Scientist: The surface this minibinder covers is made of helices, a strand and neighbouring loops on a DUF3783 domain-containing protein from Thermococci.

The target is MIFLIGFSEDEVNLIRETFNGVPVYEIPSYCRDWVLKEIVEKADSLKGSGNWHERKFFLMHDLSNDEVREALGKMKSLGFKGVIYATTTPTSLTMKLDELIEEWLEEDAYFRQLRRMKRGPYLDIGGGTG

The starting binder is QEIKIFFENSSEEEIKKFIKKVIKEAKDKKEAKKVLFKIVPELIMEGTEEEIELFLEALRQLSENYLDEFFNFFLGLIEVLEEALEEQ

A model of the two together, with the target as the first chain:
């Protein structure tokens, strides 16, 4: 199962076409105080747009490690940038969505700091050419 | 730096053992992640393409068989390192 927050209607449609055979859901804003396990269990009854956050979240549930890697590759091939990827875990399934979003944003801030370093001076791997 | 010297002489298996040791010796998972967040910039800035590839392979293999709580974190590190290699 794939859950989306912060994607536009056109982006959601593209993801559904790309991930044919995998259920894709949008998480509406009324789920913010829900425990993640409840969101997963009631996925088919969720209503409304997931486009209520300025950041994009791509949450994976019940995918094998190989399927997760394939999903990341497909998203990269589609050109998506700045997406926060997460998988469900025994711990995260017990947490409220708002709590998880805060943790995911905090961790993403570290990753964004790493990527900003690459946007500075060129990384010169093997820098002996000079 | 001791980290650069380590990666110059390390196999994929030695890198996996190193990452497991960081996780095992940390007080909690947040501290382990902070240590790895300090190492990755040095690898990106000073590592050769080969050293980055070995670290990537170590992360990929750990993500296959490691604790669920680190799986998402390893995927993030893999993405950052793959992007670093593409920008060479």
């Amino acid at each position: 199962m794939i859950f989306l927050i912060g994607f536009s209607e056109d982006e959601v449609n593209l993801i559904r076409e790309t991930f044919n055979g995998v259920p894709v859901y949008e998480i509406p804003s009324y789920c913010r105080d829900w425990v993640l396990k409840e969101i997963v269990e009631k996925a088919d009854s969720l209503k409304g747009s997931g486009n209520w956050h300025e950041r994009k979240f791509f949450l994976m549930h019940d995918l094998s490690n190989d399927e997760v890697r394939e999903a990341l590759g497909k998203m990269k091939s589609l050109g998506f940038k700045g997406v926060i990827y997460a998988t469900t875990t025994p711990t995260s399934l017990t947490m409220k969505l708002d709590e998880l979003i805060e943790e995911w944003l905090e961790e993403d801030a570290y990753f964004r700091q790493l990527r900003r370093m690459k946007r500075g001076p060129y990384l010169d791997i093997g820098g002996g050419t000079g | 730096q001791e980290i650069k010297i380590f990666f110059e002489n390390s196999s994929e298996e030695e890198i996996k053992k190193f990452i497991k040791k960081v996780i095992k010796e940390a007080k909690d998972k947040k501290e382990a992640k902070k240590v790895l967040f300090k190492i990755v910039p040095e690898l990106i800035m000073e590592g050769t393409e080969e050293e980055i590839e070995l670290f990537l392979e170590a992360l990929r293999q750990l993500s296959e068989n490691y604790l669920d709580e680190f799986f998402n974190f390893f995927l993030g590190l893999i993405e950052v390192l793959e992007e670093a290699l593409e920008e060479q």

Colleague: All structures and binding effects here are computed, not measured. Each mutant is compared with the working design, the best so far. Substituted residues are the binder's, and those they touch are the target's.

Scientist: Ser63 hydrogen-bonds to Arg69, Glu69 grazes Thr89 and Thr91, and Ala32 has no steady partner. Would Ala32Gly, Ser63Val and Glu69Pro mature affinity?

Colleague: No, predicted affinity erodes sharply, and no reliable pose emerges. Valine lacks serine's hydroxyl, while glycine and proline may destabilize their helices.

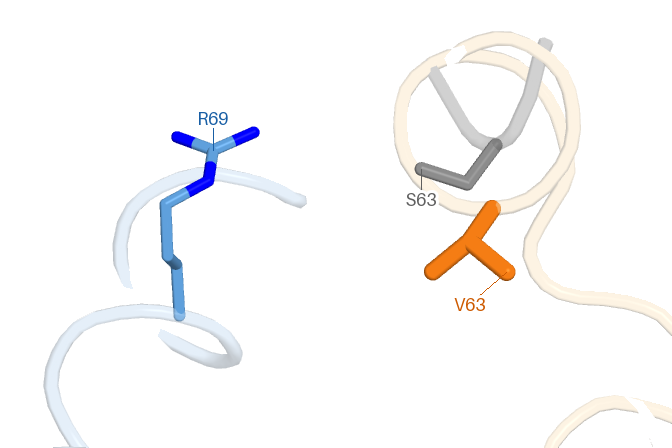
Ser63Val beside target Arg69, with the old side chain gray, the new one orange and the target blue. These views use one predicted model apiece and draw its polar contacts as dashes; some don't hold up in repeat predictions, and the text doesn't count them.

Scientist: Would I regret ordering Asn65Arg, Asp68Leu, Leu77Ala and Val80Ile? Binder Asn65 lacks steady contacts, Asp68 brushes Thr89, Leu77 meets Phe111, and Val80 meets Leu114 and Arg115.

Colleague: Probably; predicted binding gets worse. The pose is uncertain, but alanine may leave Phe111 poorly covered.

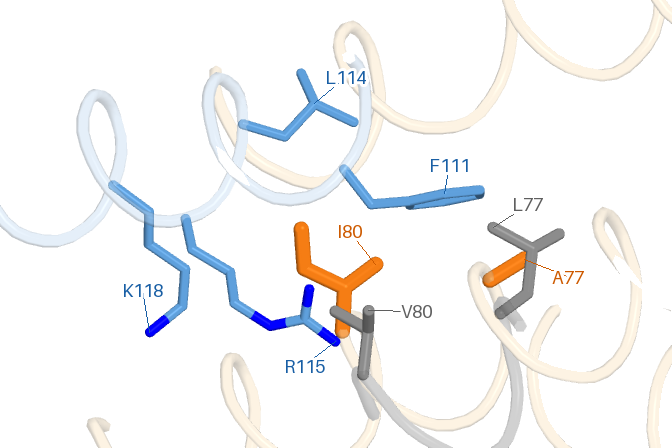
Val80Ile and Leu77Ala with target Phe111, Leu114 and Arg115.

Scientist: Glu64 makes a backbone hydrogen bond with target Asn65, Glu87 skims Lys118, and Ala84 is unengaged. Would Glu64Asp, Ala84Val and Glu87Ser loosen the hold?

Colleague: No, the modelled hold is about unchanged, so the working design stays. Asp64 forms a salt bridge with Arg69 and Val84 meets Lys118, without evident net benefit.

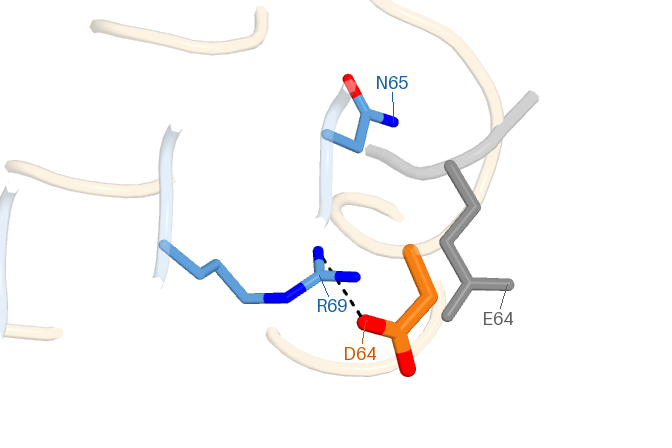
Glu64Asp with target Asn65 and Arg69.

Scientist: Glu49Met changes an unengaged residue, Asp68Lys one grazing Thr89, and Val80Ala one against Leu114 and Arg115. Does this mutant retain, exceed or fall short of the working design's binding?

Colleague: It is predicted to fall short, with no dependable pose. Alanine may be too small to reach Leu114.

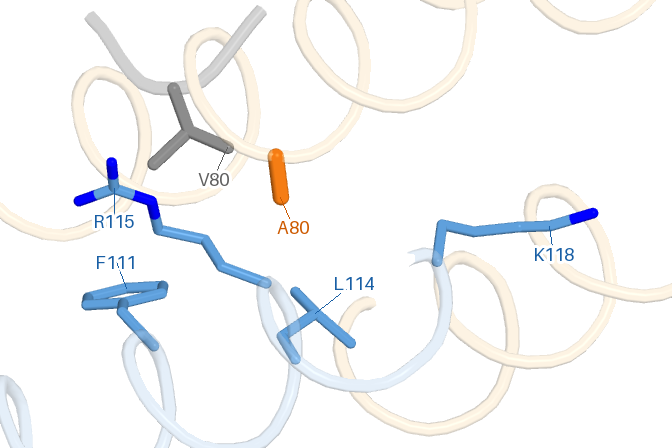
Val80Ala with target Phe111, Leu114 and Arg115.

Scientist: Would Met45Asn, Gly47Trp, Ser63Glu and Phe73Ile mature affinity? Met45 rests on Met117, Ser63 bonds to Arg69, Phe73 meets Phe111, and loop residue Gly47 has no regular partner.

Colleague: No, computed affinity erodes. Placement is uncertain, though reduced hydrophobic cover on Met117 and Phe111 could contribute.

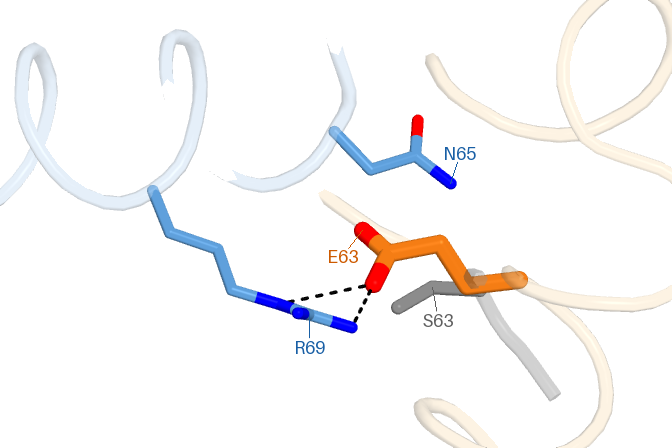
Ser63Glu with target Asn65 and Arg69.

Scientist: Val40 touches Leu114, Ile44 touches Lys118, Phe73 touches Phe111, and Glu82 is unengaged. Would I regret Val40Leu, Ile44Met, Phe73Tyr and Glu82Tyr?

Colleague: Probably; predicted binding gets far worse, with no convincing pose. Longer side chains may crowd the interface.

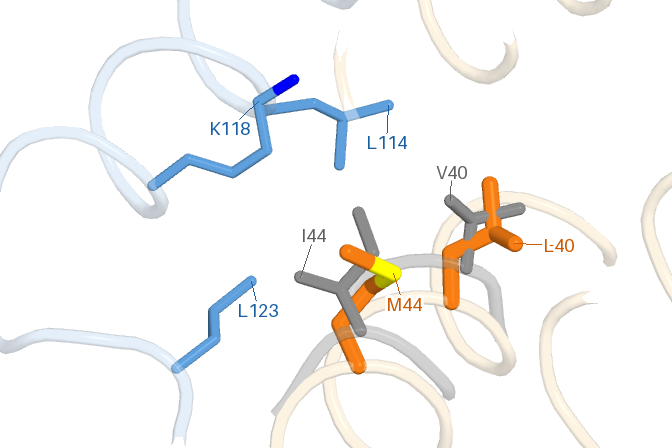
Ile44Met and Val40Leu laid onto the earlier pose, with target Leu114, Lys118 and Leu123.

Scientist: Would Glu69Val, Glu79Ser and Glu86Asp loosen the hold? Glu69 brushes Thr89 and Thr91, Glu79 pairs with Arg115, and Glu86 lacks a steady partner.

Colleague: Yes, it is expected to loosen. The pose is unresolved, but serine cannot keep that salt bridge.

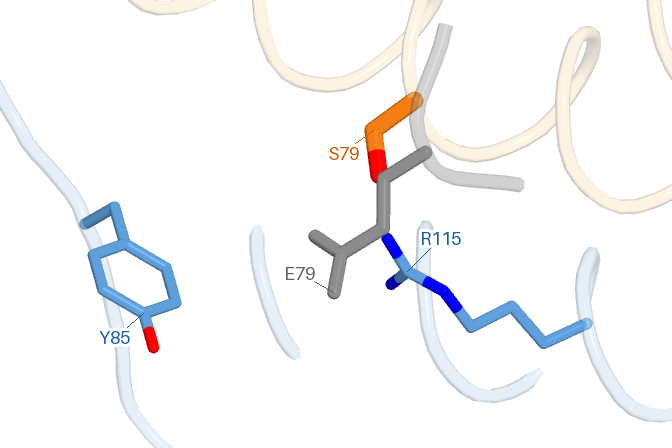
Glu79Ser with target Tyr85 and Arg115.

Scientist: Arg60 has no lasting contact, and Leu77 lies against Phe111. How does Arg60Tyr with Leu77Phe compare with the working design?

Colleague: Its predicted binding falls far short. Without a trustworthy pose, crowding beside Phe111 is only a guess.

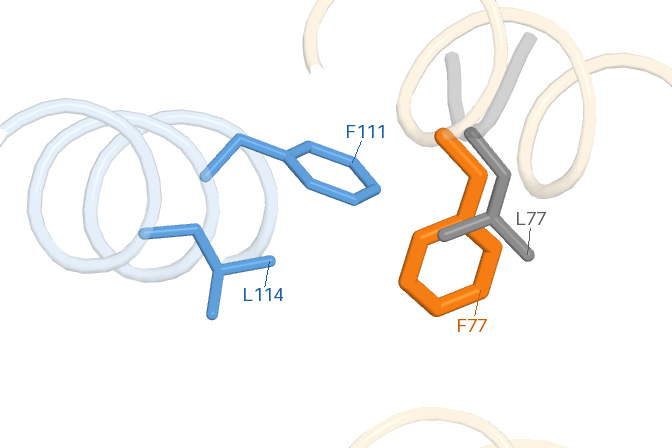
Leu77Phe with target Phe111 and Leu114.

Scientist: Would Lys33Tyr, Phe37Tyr, Glu69Asp and Glu83Ala mature affinity? Lys33 pairs with Glu107, and Glu83 with Arg115. Phe37 covers Glu107, Tyr110, Phe111 and Leu114, while Glu69 grazes Thr89 and Thr91.

Colleague: No, modelled affinity erodes. Asp69 hydrogen-bonds to both threonines, but Tyr37 keeps only Tyr110. Both salt bridges vanish, as does Glu79's to Arg115, probably outweighing the gains.

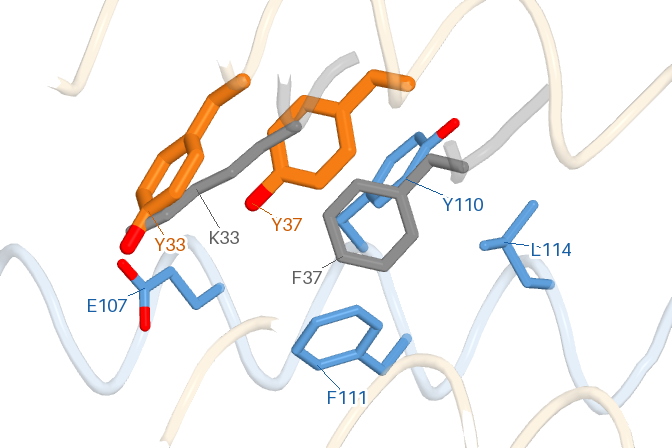
Phe37Tyr and Lys33Tyr with target Glu107, Tyr110, Phe111 and Leu114.

Scientist: Would I regret Glu49Lys, Glu64Arg and Leu77Phe? Glu49 is unengaged, Glu64 bonds to target Asn65, and Leu77 meets Phe111.

Colleague: Probably; computed binding gets worse. No clear pose forms, though Arg64 might repel target Arg69.

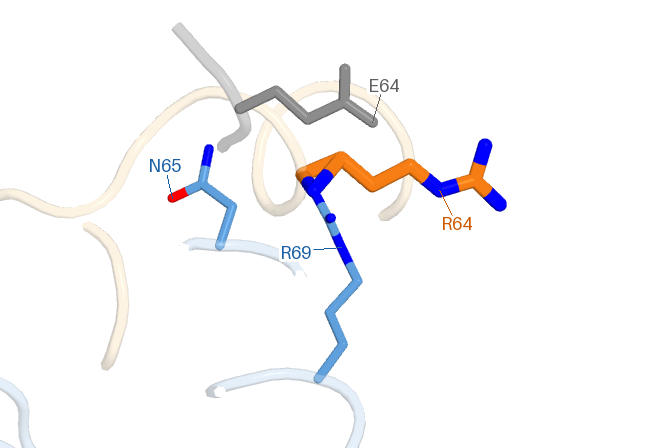
Glu64Arg with target Asn65 and Arg69.

Scientist: Pro41 sits against Leu114 and Met117, and Glu64 has its backbone bond with target Asn65. Would Pro41Ala and Glu64Asp loosen the hold?

Colleague: No, the predicted hold tightens, and this becomes the working design. Ala41 keeps Met117, Asp64 pairs with Arg69, and binder Ile44 gains Leu114 and a backbone bond with Arg119. Glu64Asp appeared in a neutral mutant earlier, so removing proline from the helix may matter, though neither substitution is isolated.

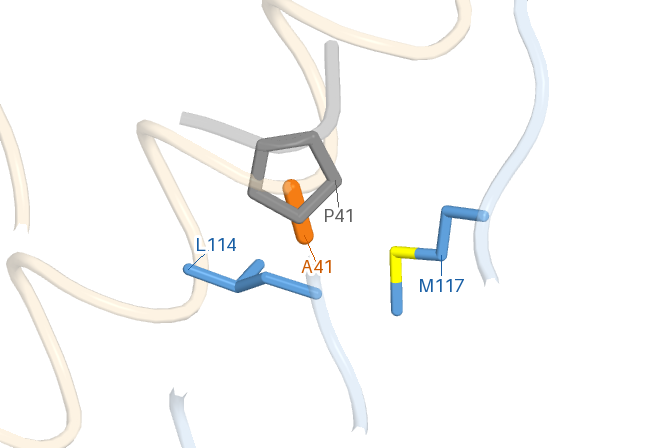
Pro41Ala with target Leu114 and Met117.

Scientist: Met45 touches Met117, Asp64 pairs with Arg69, and Gly76 skims Phe111. Do Met45Thr, Asp64Glu and Gly76Asn retain the working design's binding?

Colleague: They are predicted to fall short. Thr45 keeps Met117 and Asn76 meets Phe111, but Glu64 hardly contacts Arg69, suggesting the shorter acid fits better.

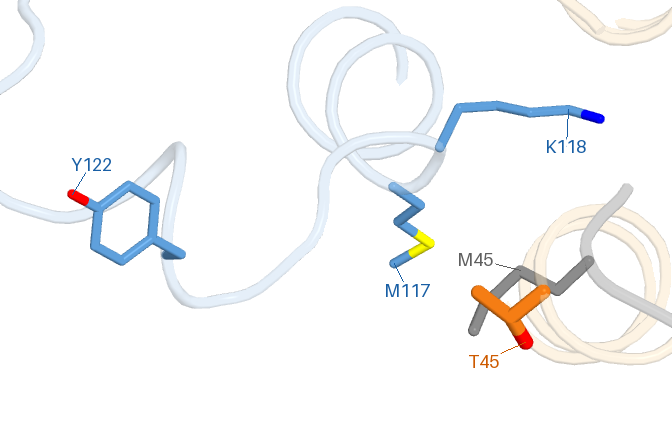
Met45Thr with target Met117, Lys118 and Tyr122.

Scientist: Would Phe37Gln and Ile52Val mature affinity? Phe37 lies on Tyr110 and Leu114, and Ile52 brushes Arg119.

Colleague: No, computed affinity erodes. Those contacts persist and Gln37 adds a hydrogen bond to Gln113, so contacts alone don't explain it. Perhaps this hydrophobic patch prefers a ring.

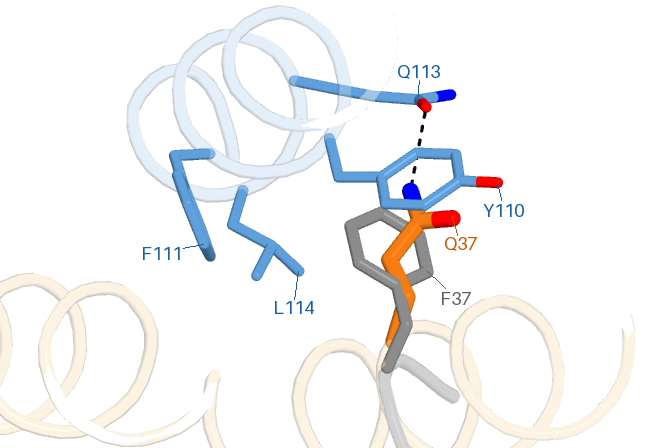
Phe37Gln with target Tyr110, Gln113 and Leu114.

Scientist: Ser63 bonds to target Asn65 and Arg69, Leu77 meets Phe111, and Glu79 bridges Lys76 and Arg115. Would I regret Ser63Asn, Leu77Phe and Glu79Asp?

Colleague: Probably; predicted binding gets worse. Asp79 keeps both bridges and Phe77 adds Leu114, but Asn63 loses Arg69, and binder Ile44 and Gly47 lose backbone bonds with Arg119. The bulkier ring may shift the binder.

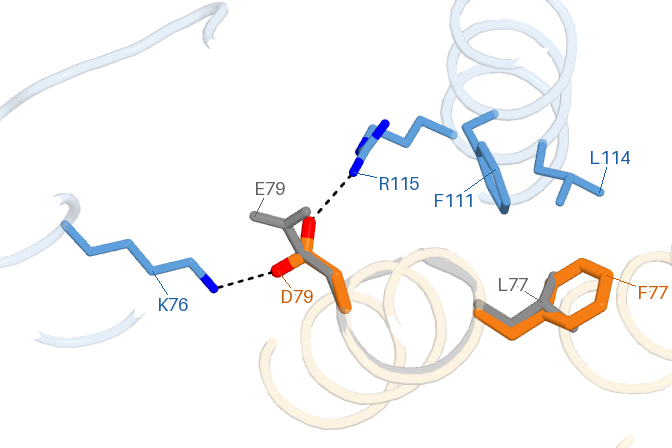
Glu79Asp and Leu77Phe with target Lys76, Phe111, Leu114 and Arg115.

Scientist: Would Lys30Ala, Gly47Ala, Glu49Arg and Glu79Met loosen the hold? Lys30 grazes Glu106, Gly47 has a backbone bond with Arg119, Glu49 brushes that arginine, and Glu79 bridges Lys76 and Arg115.

Colleague: No, the modelled hold tightens, and all four carry forward. The first three positions have no steady contacts, while Met79 settles against Leu72 and Tyr85, plausibly trading exposed salt bridges for hydrophobic burial. Elsewhere binder Lys29 gains Glu103 and Asp68 bonds to Thr89, although Ser63 loses Arg69.

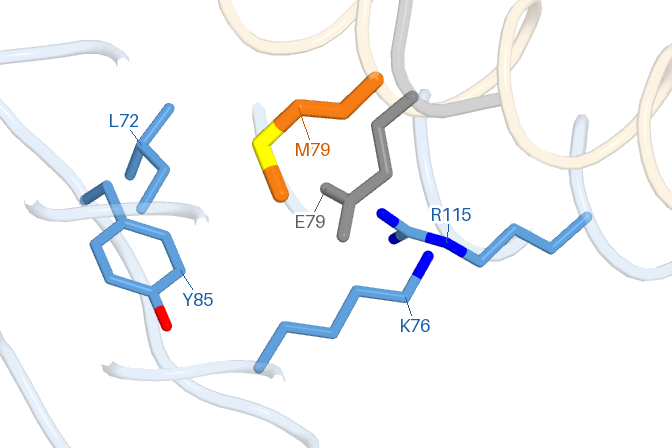
Glu79Met with target Leu72, Lys76, Tyr85 and Arg115.

Scientist: Phe71 rests on Thr87 and Glu87 on Lys118, while Lys34 skims Tyr110 and Gly76 skims Phe111. How do Lys34Gln, Phe71Leu, Gly76Ala and Glu87Asp compare with the working design?

Colleague: Predicted binding falls far short. Gln34 and Asp87 disengage, Leu71 only brushes Thr87 and target Asn65, and binder Lys29 loses Glu103. Ala76 presses on Phe111, where its methyl might act as a wedge.

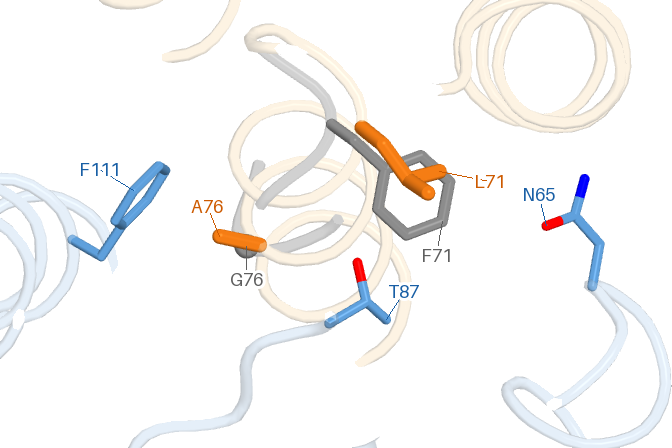
Phe71Leu and Gly76Ala with target Asn65, Thr87 and Phe111.

Scientist: Would Asp68Glu, Leu77Lys and Glu87Asp mature affinity? Asp68 touches Pro90 and hydrogen-bonds to Thr89 and Thr91, Leu77 meets Phe111, and Glu87 meets Lys118.

Colleague: No, computed affinity erodes sharply, and the pose changes. Glu68 loses the loop, Lys77 pairs with Glu107, and Asp87 grazes Lys76 and Lys81. A longer acid may misfit the loop, and a charge probably suits Phe111 poorly.

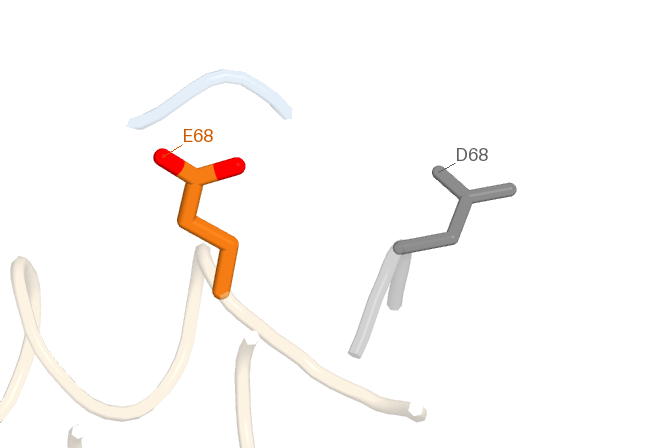
Asp68Glu, with the old binder laid onto the new pose and no target residue near enough to draw.

Scientist: Would I regret Phe71His, Leu75Met and Ile78Ala? Phe71 touches Thr87, Leu75 touches Val68 and Leu72, and Ile78 is unengaged.

Colleague: No, predicted binding improves, making this the working design. His71 hydrogen-bonds to Thr87 and touches Thr89, Met75 lies along Tyr85, Ala86 and Thr87, and Ala78 stays unengaged. A polar ring and a flexible chain may together suit this strand.

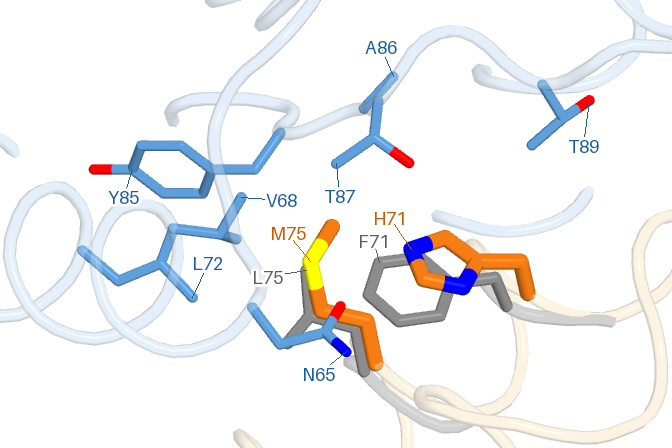
Leu75Met and Phe71His with target Val68, Leu72, Tyr85, Ala86, Thr87 and Thr89.

Scientist: Ala47 now has a backbone bond with Arg119, Asp64 pairs with Arg69, Met75 covers that strand, and Leu77 meets Phe111. Would Ala47Leu, Asp64Asn, Met75His and Leu77Met loosen the hold?

Colleague: Yes, it is expected to loosen greatly. Met77 adds Leu114, but Leu47 loses Arg119, neutral Asn64 loses the salt bridge, and His75 merely grazes Leu72. Those losses probably add up.

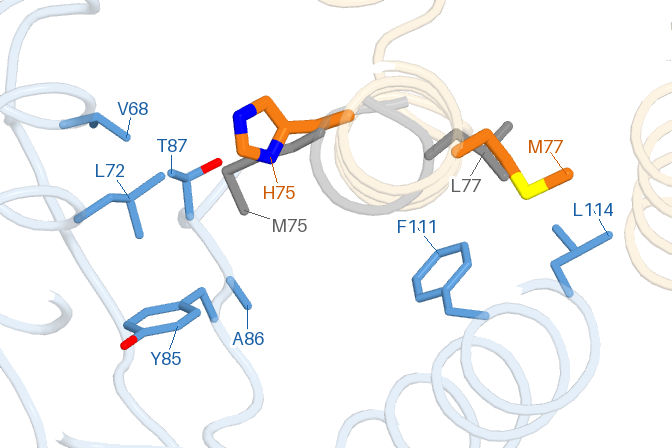
Met75His and Leu77Met with target Leu72, Tyr85, Thr87, Phe111 and Leu114.

Scientist: Which design comes out best?

Colleague: The one combining Lys30Ala, Pro41Ala, Gly47Ala, Glu49Arg, Glu64Asp, Phe71His, Leu75Met, Ile78Ala and Glu79Met. It is predicted to bind far better than the start, with a confidently modelled interface.

Its sequence is QEIKIFFENSSEEEIKKFIKKVIKEAKDKAEAKKVLFKIVAELIMEATREEIELFLEALRQLSDNYLDEFHNFFMGLAMVLEEALEEQ

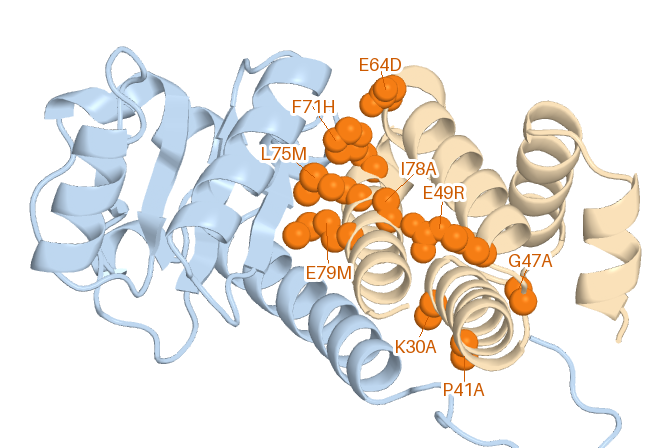
The final complex, target pale blue and binder pale orange, with side chains differing from the start as orange spheres.

Scientist: What does this target want from a binder?

Colleague: The predictions favor a hydrophobic centre, with binder Phe37, Val40, Ala41, Ile44, Met45, Phe73, Leu77 and Val80 covering target Tyr110, Phe111, Leu114 and Met117. Along the target's strand, they favor methionines at binder positions 75 and 79, with His71 and Asn72 hydrogen-bonding to Thr87.

Around that centre, they favor short acids: binder Asp64 for Arg69, and Asp68 for Thr89 and Thr91. Binder Lys29 and Lys33 meet the acidic patch of Glu103, Glu106 and Glu107, binder Glu83 pairs with Arg115, and backbone hydrogen bonds hold target Arg119.

Because substitutions come in groups, individual blame is tentative. Still, the predictions disfavor proline within the contacting helices, replacing binder Phe37, Leu77 or either short acid, enlarging Gly76, and putting bulky side chains at binder position 47.